The target is a DUF4180 domain-containing protein from Leptolinea.

Target sequence: MEYNIIELGNKRILECLPDGGIISCENDTLDLVGLCGGEQTEIVLLYHTNLHPDFYDLKTGLAGKVMLKLTNYQIRLAAVIPAKLVGTGRFYEMVIETNRRNDFRVYSTRDEALQWIGKL

Starting binder sequence: WSEEDEEKLRRLLDFFAMYARFVLAELDEEDDDGEGKDGEREEAIEILYELFEEFLKDFRRRRR

Predicted structure:
């Protein structure tokens, strides 16, 4: 996974590059956890291009595996995903509910995601 | 059992419960034809069990 480190106020953010790699399994998530440990970050910002399509299909378990692992390591995730890719099905409904939490949120723009992170 | 461990466990359980609810709702939609694919439903439920077991193993290991 290729990435940048962003400083936002007192927060250190691991930003995955849009073409930096794809998370498709639990091992890819563990690699991301390792990068966060090495960079001393507890916040990840990533893009729809970093997510295997199975992420949007809840019954595959990918989203569950990714988010439970990150939460277990106390890493918060902001995902920048265009509304048309979020859709209007069960993934969308999950997004509505998870956007009321502070462990995983989905926004359509980077600026919106950074605004949420700034309030953490 | 620390206050931080309890809060972490609560967040993990709340997320799992939410995720499982949406998976089960999605499987119900695929049964609109009244039959559905029993293999797909059974496999998705097995994935939820595996996810729950992995979460418990990870949480227990990190406590110690």
């Amino acid at each position: 996974m290729e990435y940048n480190i962003i400083e936002l106020g007192n927060k250190r953010i691991l930003e995955c590059l849009p073409d930096g790699g794809i998370i498709s399994c639990e091992n890819d998530t563990l690699d991301l956890v390792g990068l966060c440990g090495g960079e001393q970050t507890e916040i990840v910002l990533l893009y729809h291009t970093n997510l295997h399509p199975d992420f949007y299909d809840l019954k595959t378990g990918l989203a569950g595996k990714v988010m439970l692992k990150l939460t277990n390591y106390q890493i918060r995730l902001a995902a920048v995903i265009p509304a048309k890719l979020v859709g209007t099905g069960r993934f969308y409904e999950m997004v509505i509910e998870t956007n009321r939490r502070n462990d995983f949120r989905v926004y359509s723009t980077r600026d919106e995601a950074l605004q949420w992170i700034g309030k953490l | 059992w620390s206050e931080e461990d309890e809060e972490k466990l609560r967040r993990l359980l709340d997320f799992f419960a939410m995720y499982a609810r949406f998976v089960l709702a999605e499987l119900d939609e695929e049964d609109d034809d009244g039959e559905g694919k029993d293999g797909e439903r059974e496999e998705a439920i097995e994935i939820l069990y595996e996810l729950f077991e992995e979460f418990l193993k990870d949480f227990r290991r990190r406590r110690r």

Nothing was tested at the bench: all structures and all effects on binding are computed predictions.

The first variant, E30->D in the binder's first helix, left predicted binding about the same. Glutamate had formed a salt bridge with target K59, whereas the shorter aspartate found no lasting partner, suggesting that the bridge was dispensable. The starting design remained the running best.

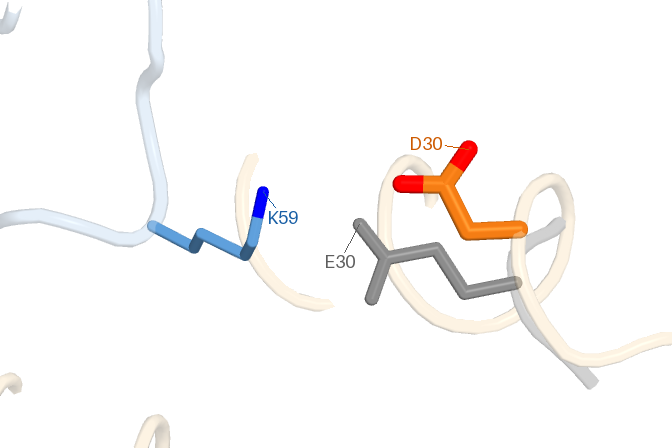
E30->D near target K59, with the old side chain in gray, the new one in orange and target residues in blue. Only one of the repeated predictions is pictured each time, with dashes for its possible hydrogen bonds; only those that persist from model to model count as bonds in the text.

Combining K8->N, Y19->I and F22->M in the first helix with E54->K in the second gave a poorer predicted binder. K8 had hydrogen-bonded to target N72, F22 had lain against target L58, E93, M94 and E97, and Y19 had hydrogen-bonded to the backbone of target L58 and G61, which isoleucine's side chain cannot do. The variant could not be placed reliably on the target, and no single substitution could be blamed.

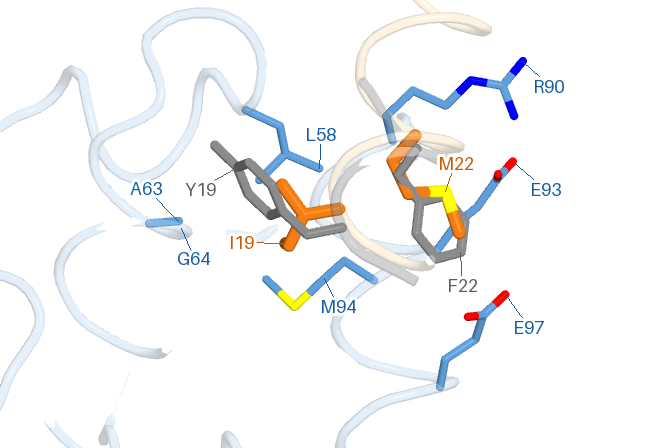
F22->M and Y19->I among target L58, A63, G64, M94 and E97.

A44->Q with L51->S, both in the second helix, was predicted to bind worse. A44 had only grazed target K59, but L51 had covered target G64, K65 and L68. A small polar serine would plausibly leave that patch exposed, although the binding mode was too uncertain to confirm this.

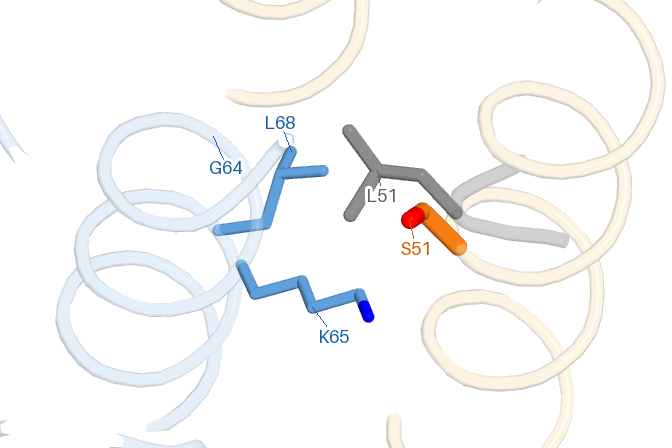
L51->S beside target G64, K65 and L68.

The pair L51->F and E54->N underperformed in silico. Phenylalanine kept leucine's partners, and asparagine removed a negative charge near target E26, so the local contacts did not explain the decline. Farther off, binder K8 lost its hydrogen bonds to target N72 and moved against Q74.

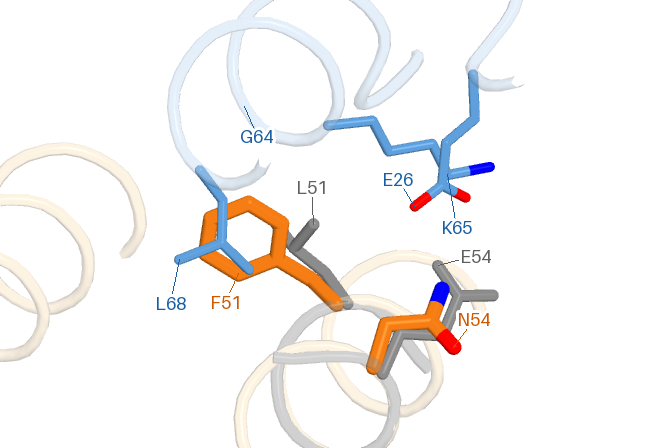
L51->F and E54->N with target E26, G64, K65 and L68.

Together, Y19->E, R21->K, E30->D and L51->F were expected to hurt binding severely. No dependable complex emerged. R21 had been paired with target E97, an interaction lysine could in principle keep. Y19->E was the likeliest culprit, though not isolated, because it put a charge where a ring had nestled among target L58, G61, A63, G64 and M94.

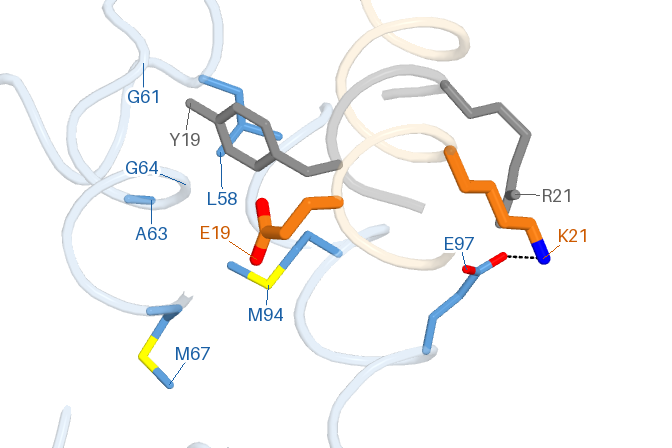
Y19->E and R21->K near target L58, G61, A63, G64, M94 and E97.

I47->D with D58->N, in the second helix, made little difference to predicted binding. Position 47 lost its contact with target T60. Position 58 gave up a salt bridge with target K69, but also escaped the like charge of target E26 and gained a backbone hydrogen bond to N72. Losses and gains may have cancelled.

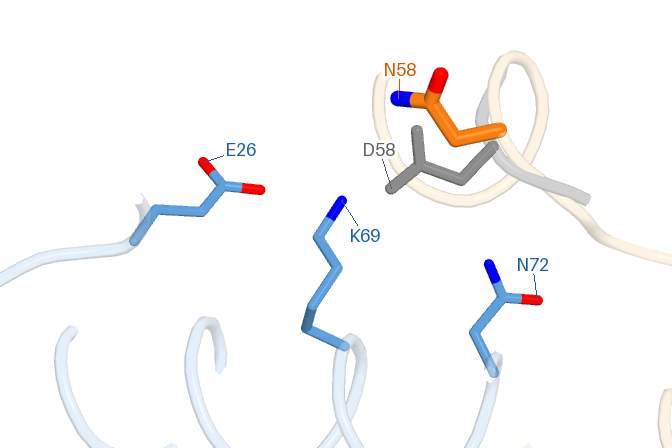
D58->N with target E26, K69 and N72.

F22->R was predicted to bind about as well as the running best. Arginine lost the ring's contact with target L58 and came near the positive R90, but stayed against M94 and formed salt bridges with E93 and E97. Binder R21 meanwhile lost its own bridge to E97, so the new pairing may partly have replaced an old one.

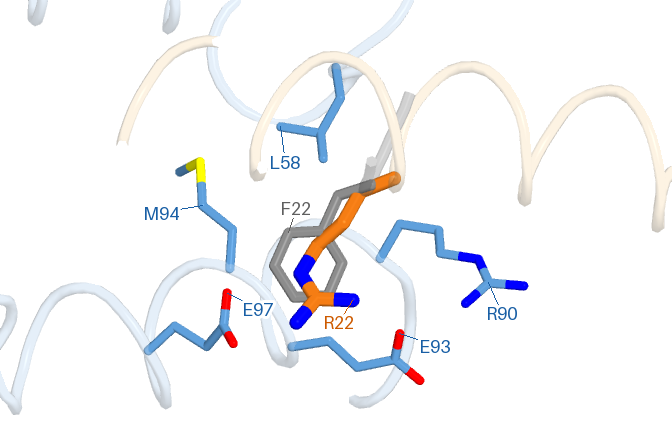
F22->R among target L58, R90, E93, M94 and E97.

A variant carrying M18->Y and E54->M was a poorer predicted binder. M18, in the first helix, had fitted against target M94, E97 and T98, where a rigid ring might be harder to accommodate than a flexible chain. E54 had been near target E26. With the modelled arrangement unreliable, their effects could not be separated.

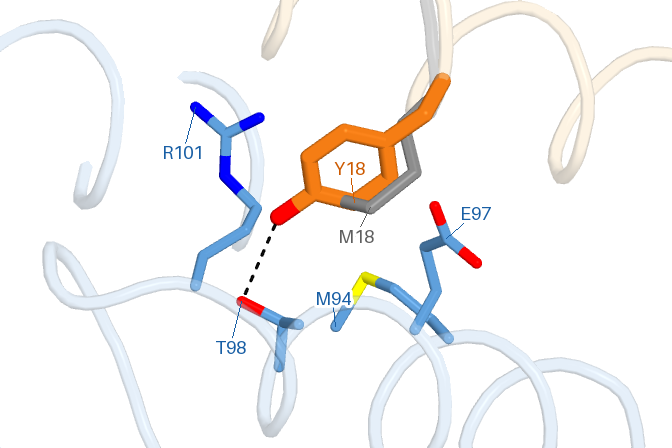
M18->Y near target M94, E97, T98 and R101.

F22->L with D58->R performed much like the running best in silico. Leucine retained target L58, E93 and M94, losing only E97, which suggested that position 22 did not need a ring. Arginine rested against target N72, and the bridge to K69 again went without evident cost.

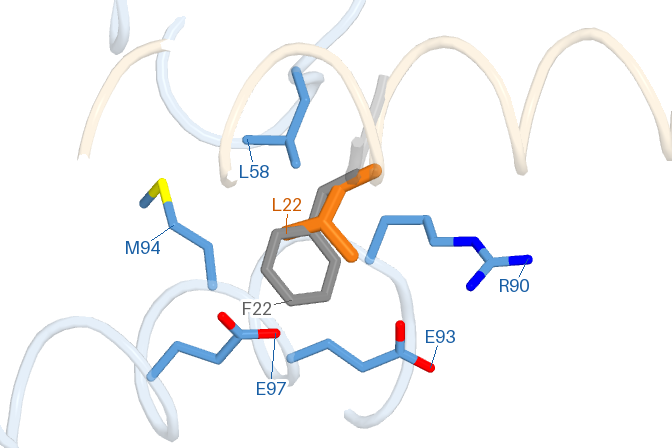
F22->L among target L58, R90, E93, M94 and E97.

L12->M, in the first helix, was expected neither to help nor to hurt. Methionine touched target T71 and N72 just as leucine had, consistent with a site that accepts either medium-sized nonpolar chain.

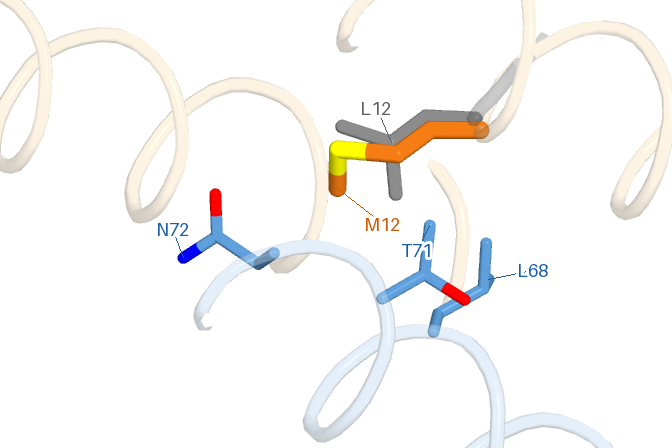
L12->M beside target L68, T71 and N72.

Next door, R11->K left the binding prediction essentially unchanged. Lysine preserved the backbone hydrogen bond to target R101 and no longer sat close to the positive R76, but easing that repulsion brought no apparent benefit.

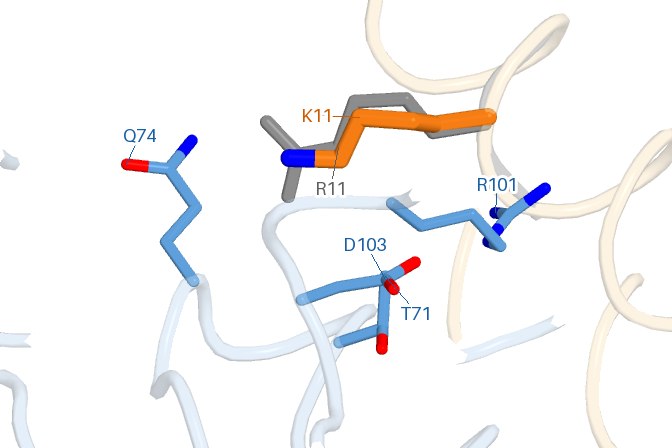
R11->K near target T71, Q74, R101 and D103.

The combination of F15->M, E26->N, A44->D and F59->S was predicted to bind worse. Binder F15 had lain against target M67 and L68, and binder E26 against target R90, while A44 and F59 had made only glancing contact. Losing the F15 ring from a hydrophobic patch was one possible cause, but the variant's placement was too doubtful to tell.

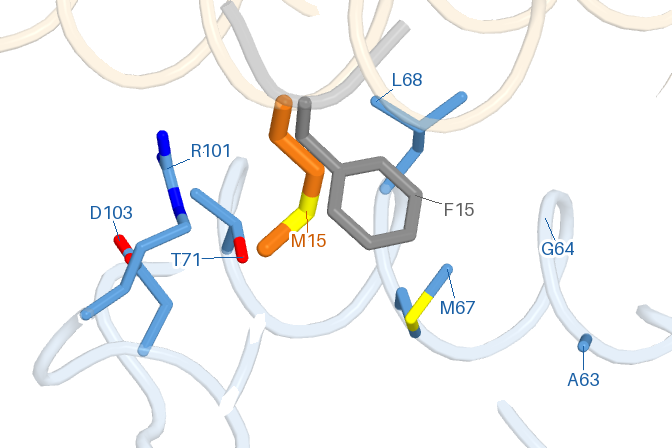
F15->M near target M67, L68 and T71.

On its own, E26->A in the binder's first helix was neutral for predicted binding. Alanine still touched target R90 and removed the like charge near D57, implying that glutamate had offered little net advantage. The starting design was still the running best.

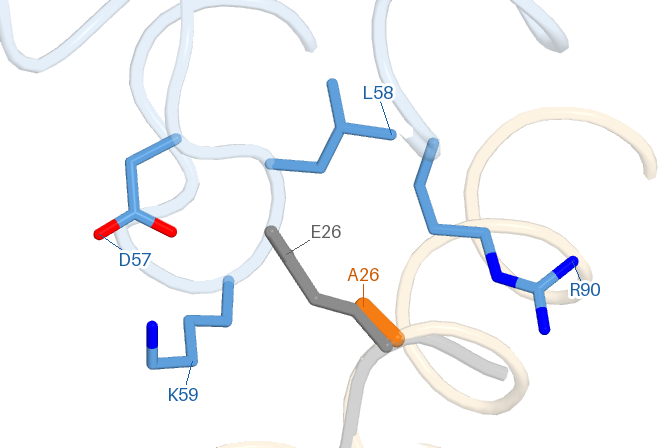
E26->A with target D57, L58, K59 and R90.

F55->M, in the second helix, produced a far better predicted binder and became the running best. Phenylalanine had only brushed target L68, whereas methionine settled against it and made a backbone hydrogen bond to N72. Binder D58 also came against target K69 and N72, and binder R11 paired with target D103, although K8 and Y19 each lost hydrogen bonding. The flexible chain probably let the helix seat more closely.

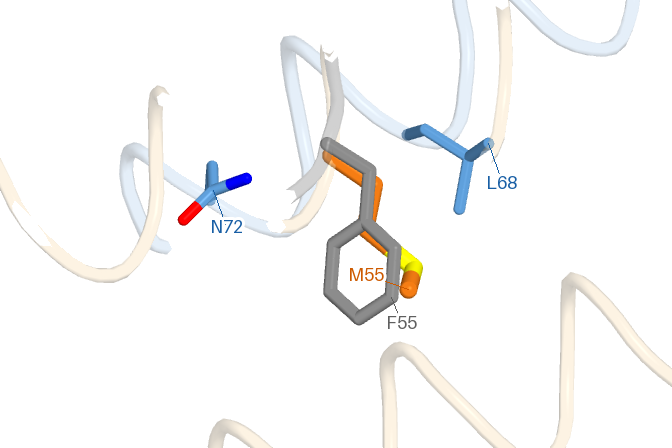
F55->M beside target L68 and N72.

On that background, K8->V with E54->K outperformed the running best in silico, and both were carried forward. Valine gave up a hydrogen bond to the backbone of target N72 but touched both N72 and Q74. At position 54, the charge reversal turned repulsion from target E26 into a salt bridge, while doing the opposite at target K69. Neither substitution could be credited alone, and E54->K had earlier been part of a poorer predicted binder.

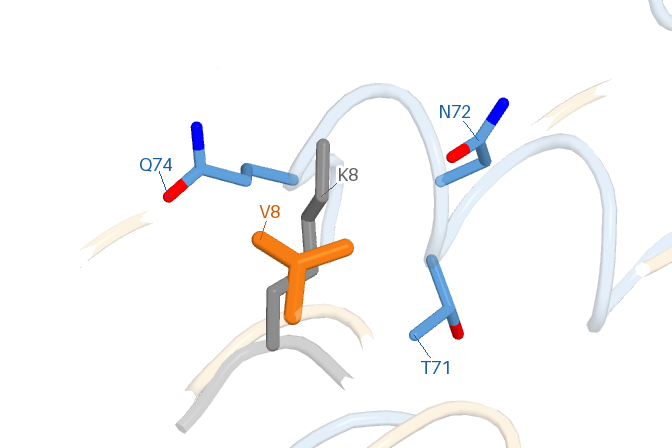
K8->V near target T71, N72 and Q74.

E4->T, V8->T, M55->Y and R62->F together were predicted to bind far worse. In the first helix, T4 lost glutamate's hydrogen bond to target Q74, and T8 touched only N72. In the second, Y55 no longer held target L68, and F62 lost arginine's contacts with N72 and Y73. The blame could not be divided, but tyrosine's poor contact echoed phenylalanine's, suggesting that rings fit badly at position 55.

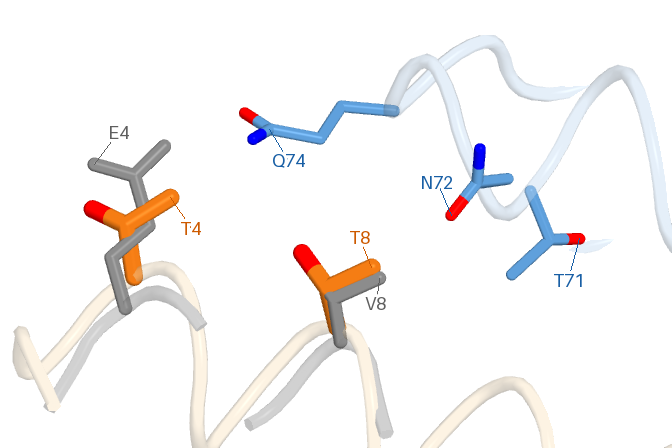
V8->T and E4->T near target T71, N72 and Q74.

E26->D in the binder was predicted to bind on a par with the running best and was not kept. Aspartate formed a salt bridge with target R90 and avoided the like charge of D57. As with alanine, a seemingly better electrostatic arrangement counted for little here.

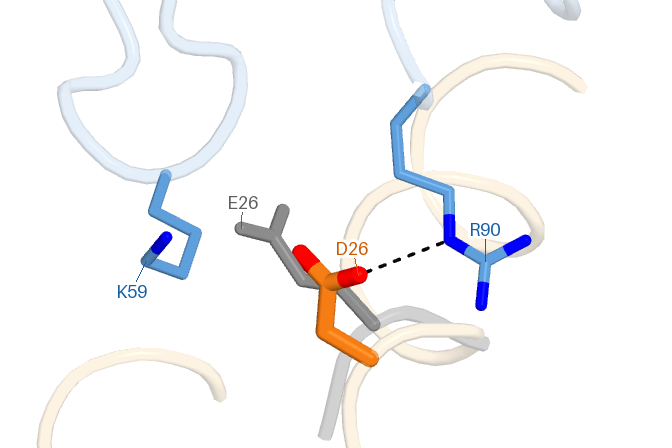
E26->D with target K59 and R90.

D14->E, F22->L and A25->E in the first helix, with I47->M in the second, were expected to help binding, and this variant became the running best. The longer E14 replaced a backbone hydrogen bond to target R101 with a salt bridge, and E25 paired with target R90 despite the nearby E93. L22 touched target L58 in place of E97, and M47 shifted from target T60 to K59 and G61. Binder F15 also reached target M94 and T98. The gain belonged to the group, with no member isolated.

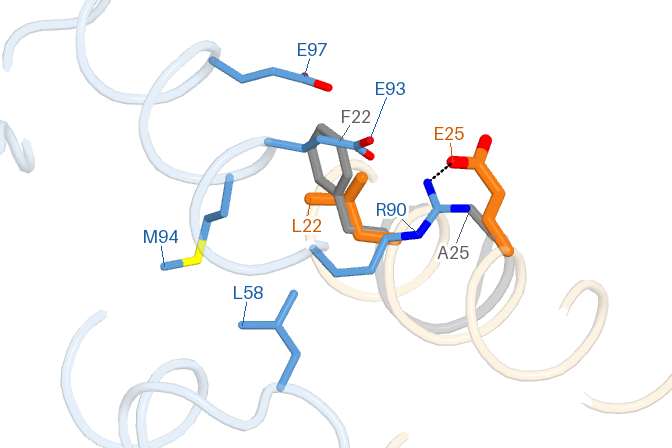
F22->L and A25->E among target L58, R90, E93, M94 and E97.

That variant was the best overall, a far better predicted binder than the start, with a confidently modelled interface. It carried K8->V, D14->E, F22->L, A25->E, I47->M, E54->K and F55->M.

Final binder sequence: WSEEDEEVLRRLLEFFAMYARLVLEELDEEDDDGEGKDGEREEAIEMLYELFEKMLKDFRRRRR

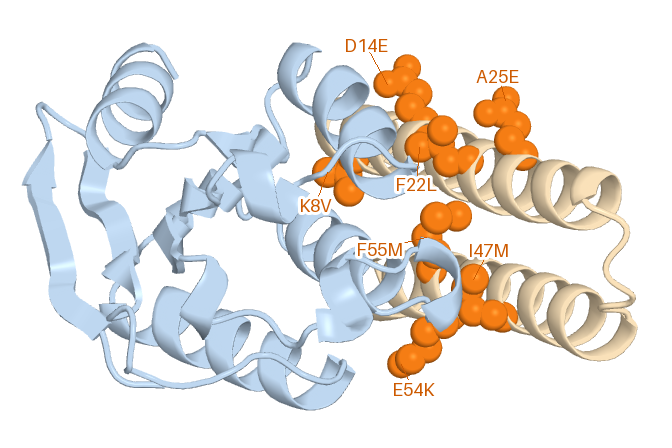
The whole final complex, with the target in pale blue, the binder in pale orange and side chains that differ from the start as orange spheres.

For this target, the predictions favored a largely nonpolar core covering its L58, G64, M67, L68 and M94. The binder supplied this with rings at F15 and Y19, the latter also hydrogen-bonding to the target backbone, and aliphatic chains at M18, L51 and M55. Methionine at 55 was the only substitution shown to help on its own. Every variant that altered position 15, 18, 19 or 51 fared worse, though always with other changes present.

Around the core, the favored design matched target charges, setting binder E14 against R101, E25 against R90 and K54 against target E26. It also kept binder E4 and V8 by target Q74, and binder R62 by target N72 and Y73. Binder positions 11, 12, 22, 26, 30, 47 and 58 tolerated changes, and an added salt bridge did not guarantee a predicted gain. The choices to avoid appeared to be a ring at 55 and, more tentatively, a ring at 18, a charge at 19 or a small polar residue at 51.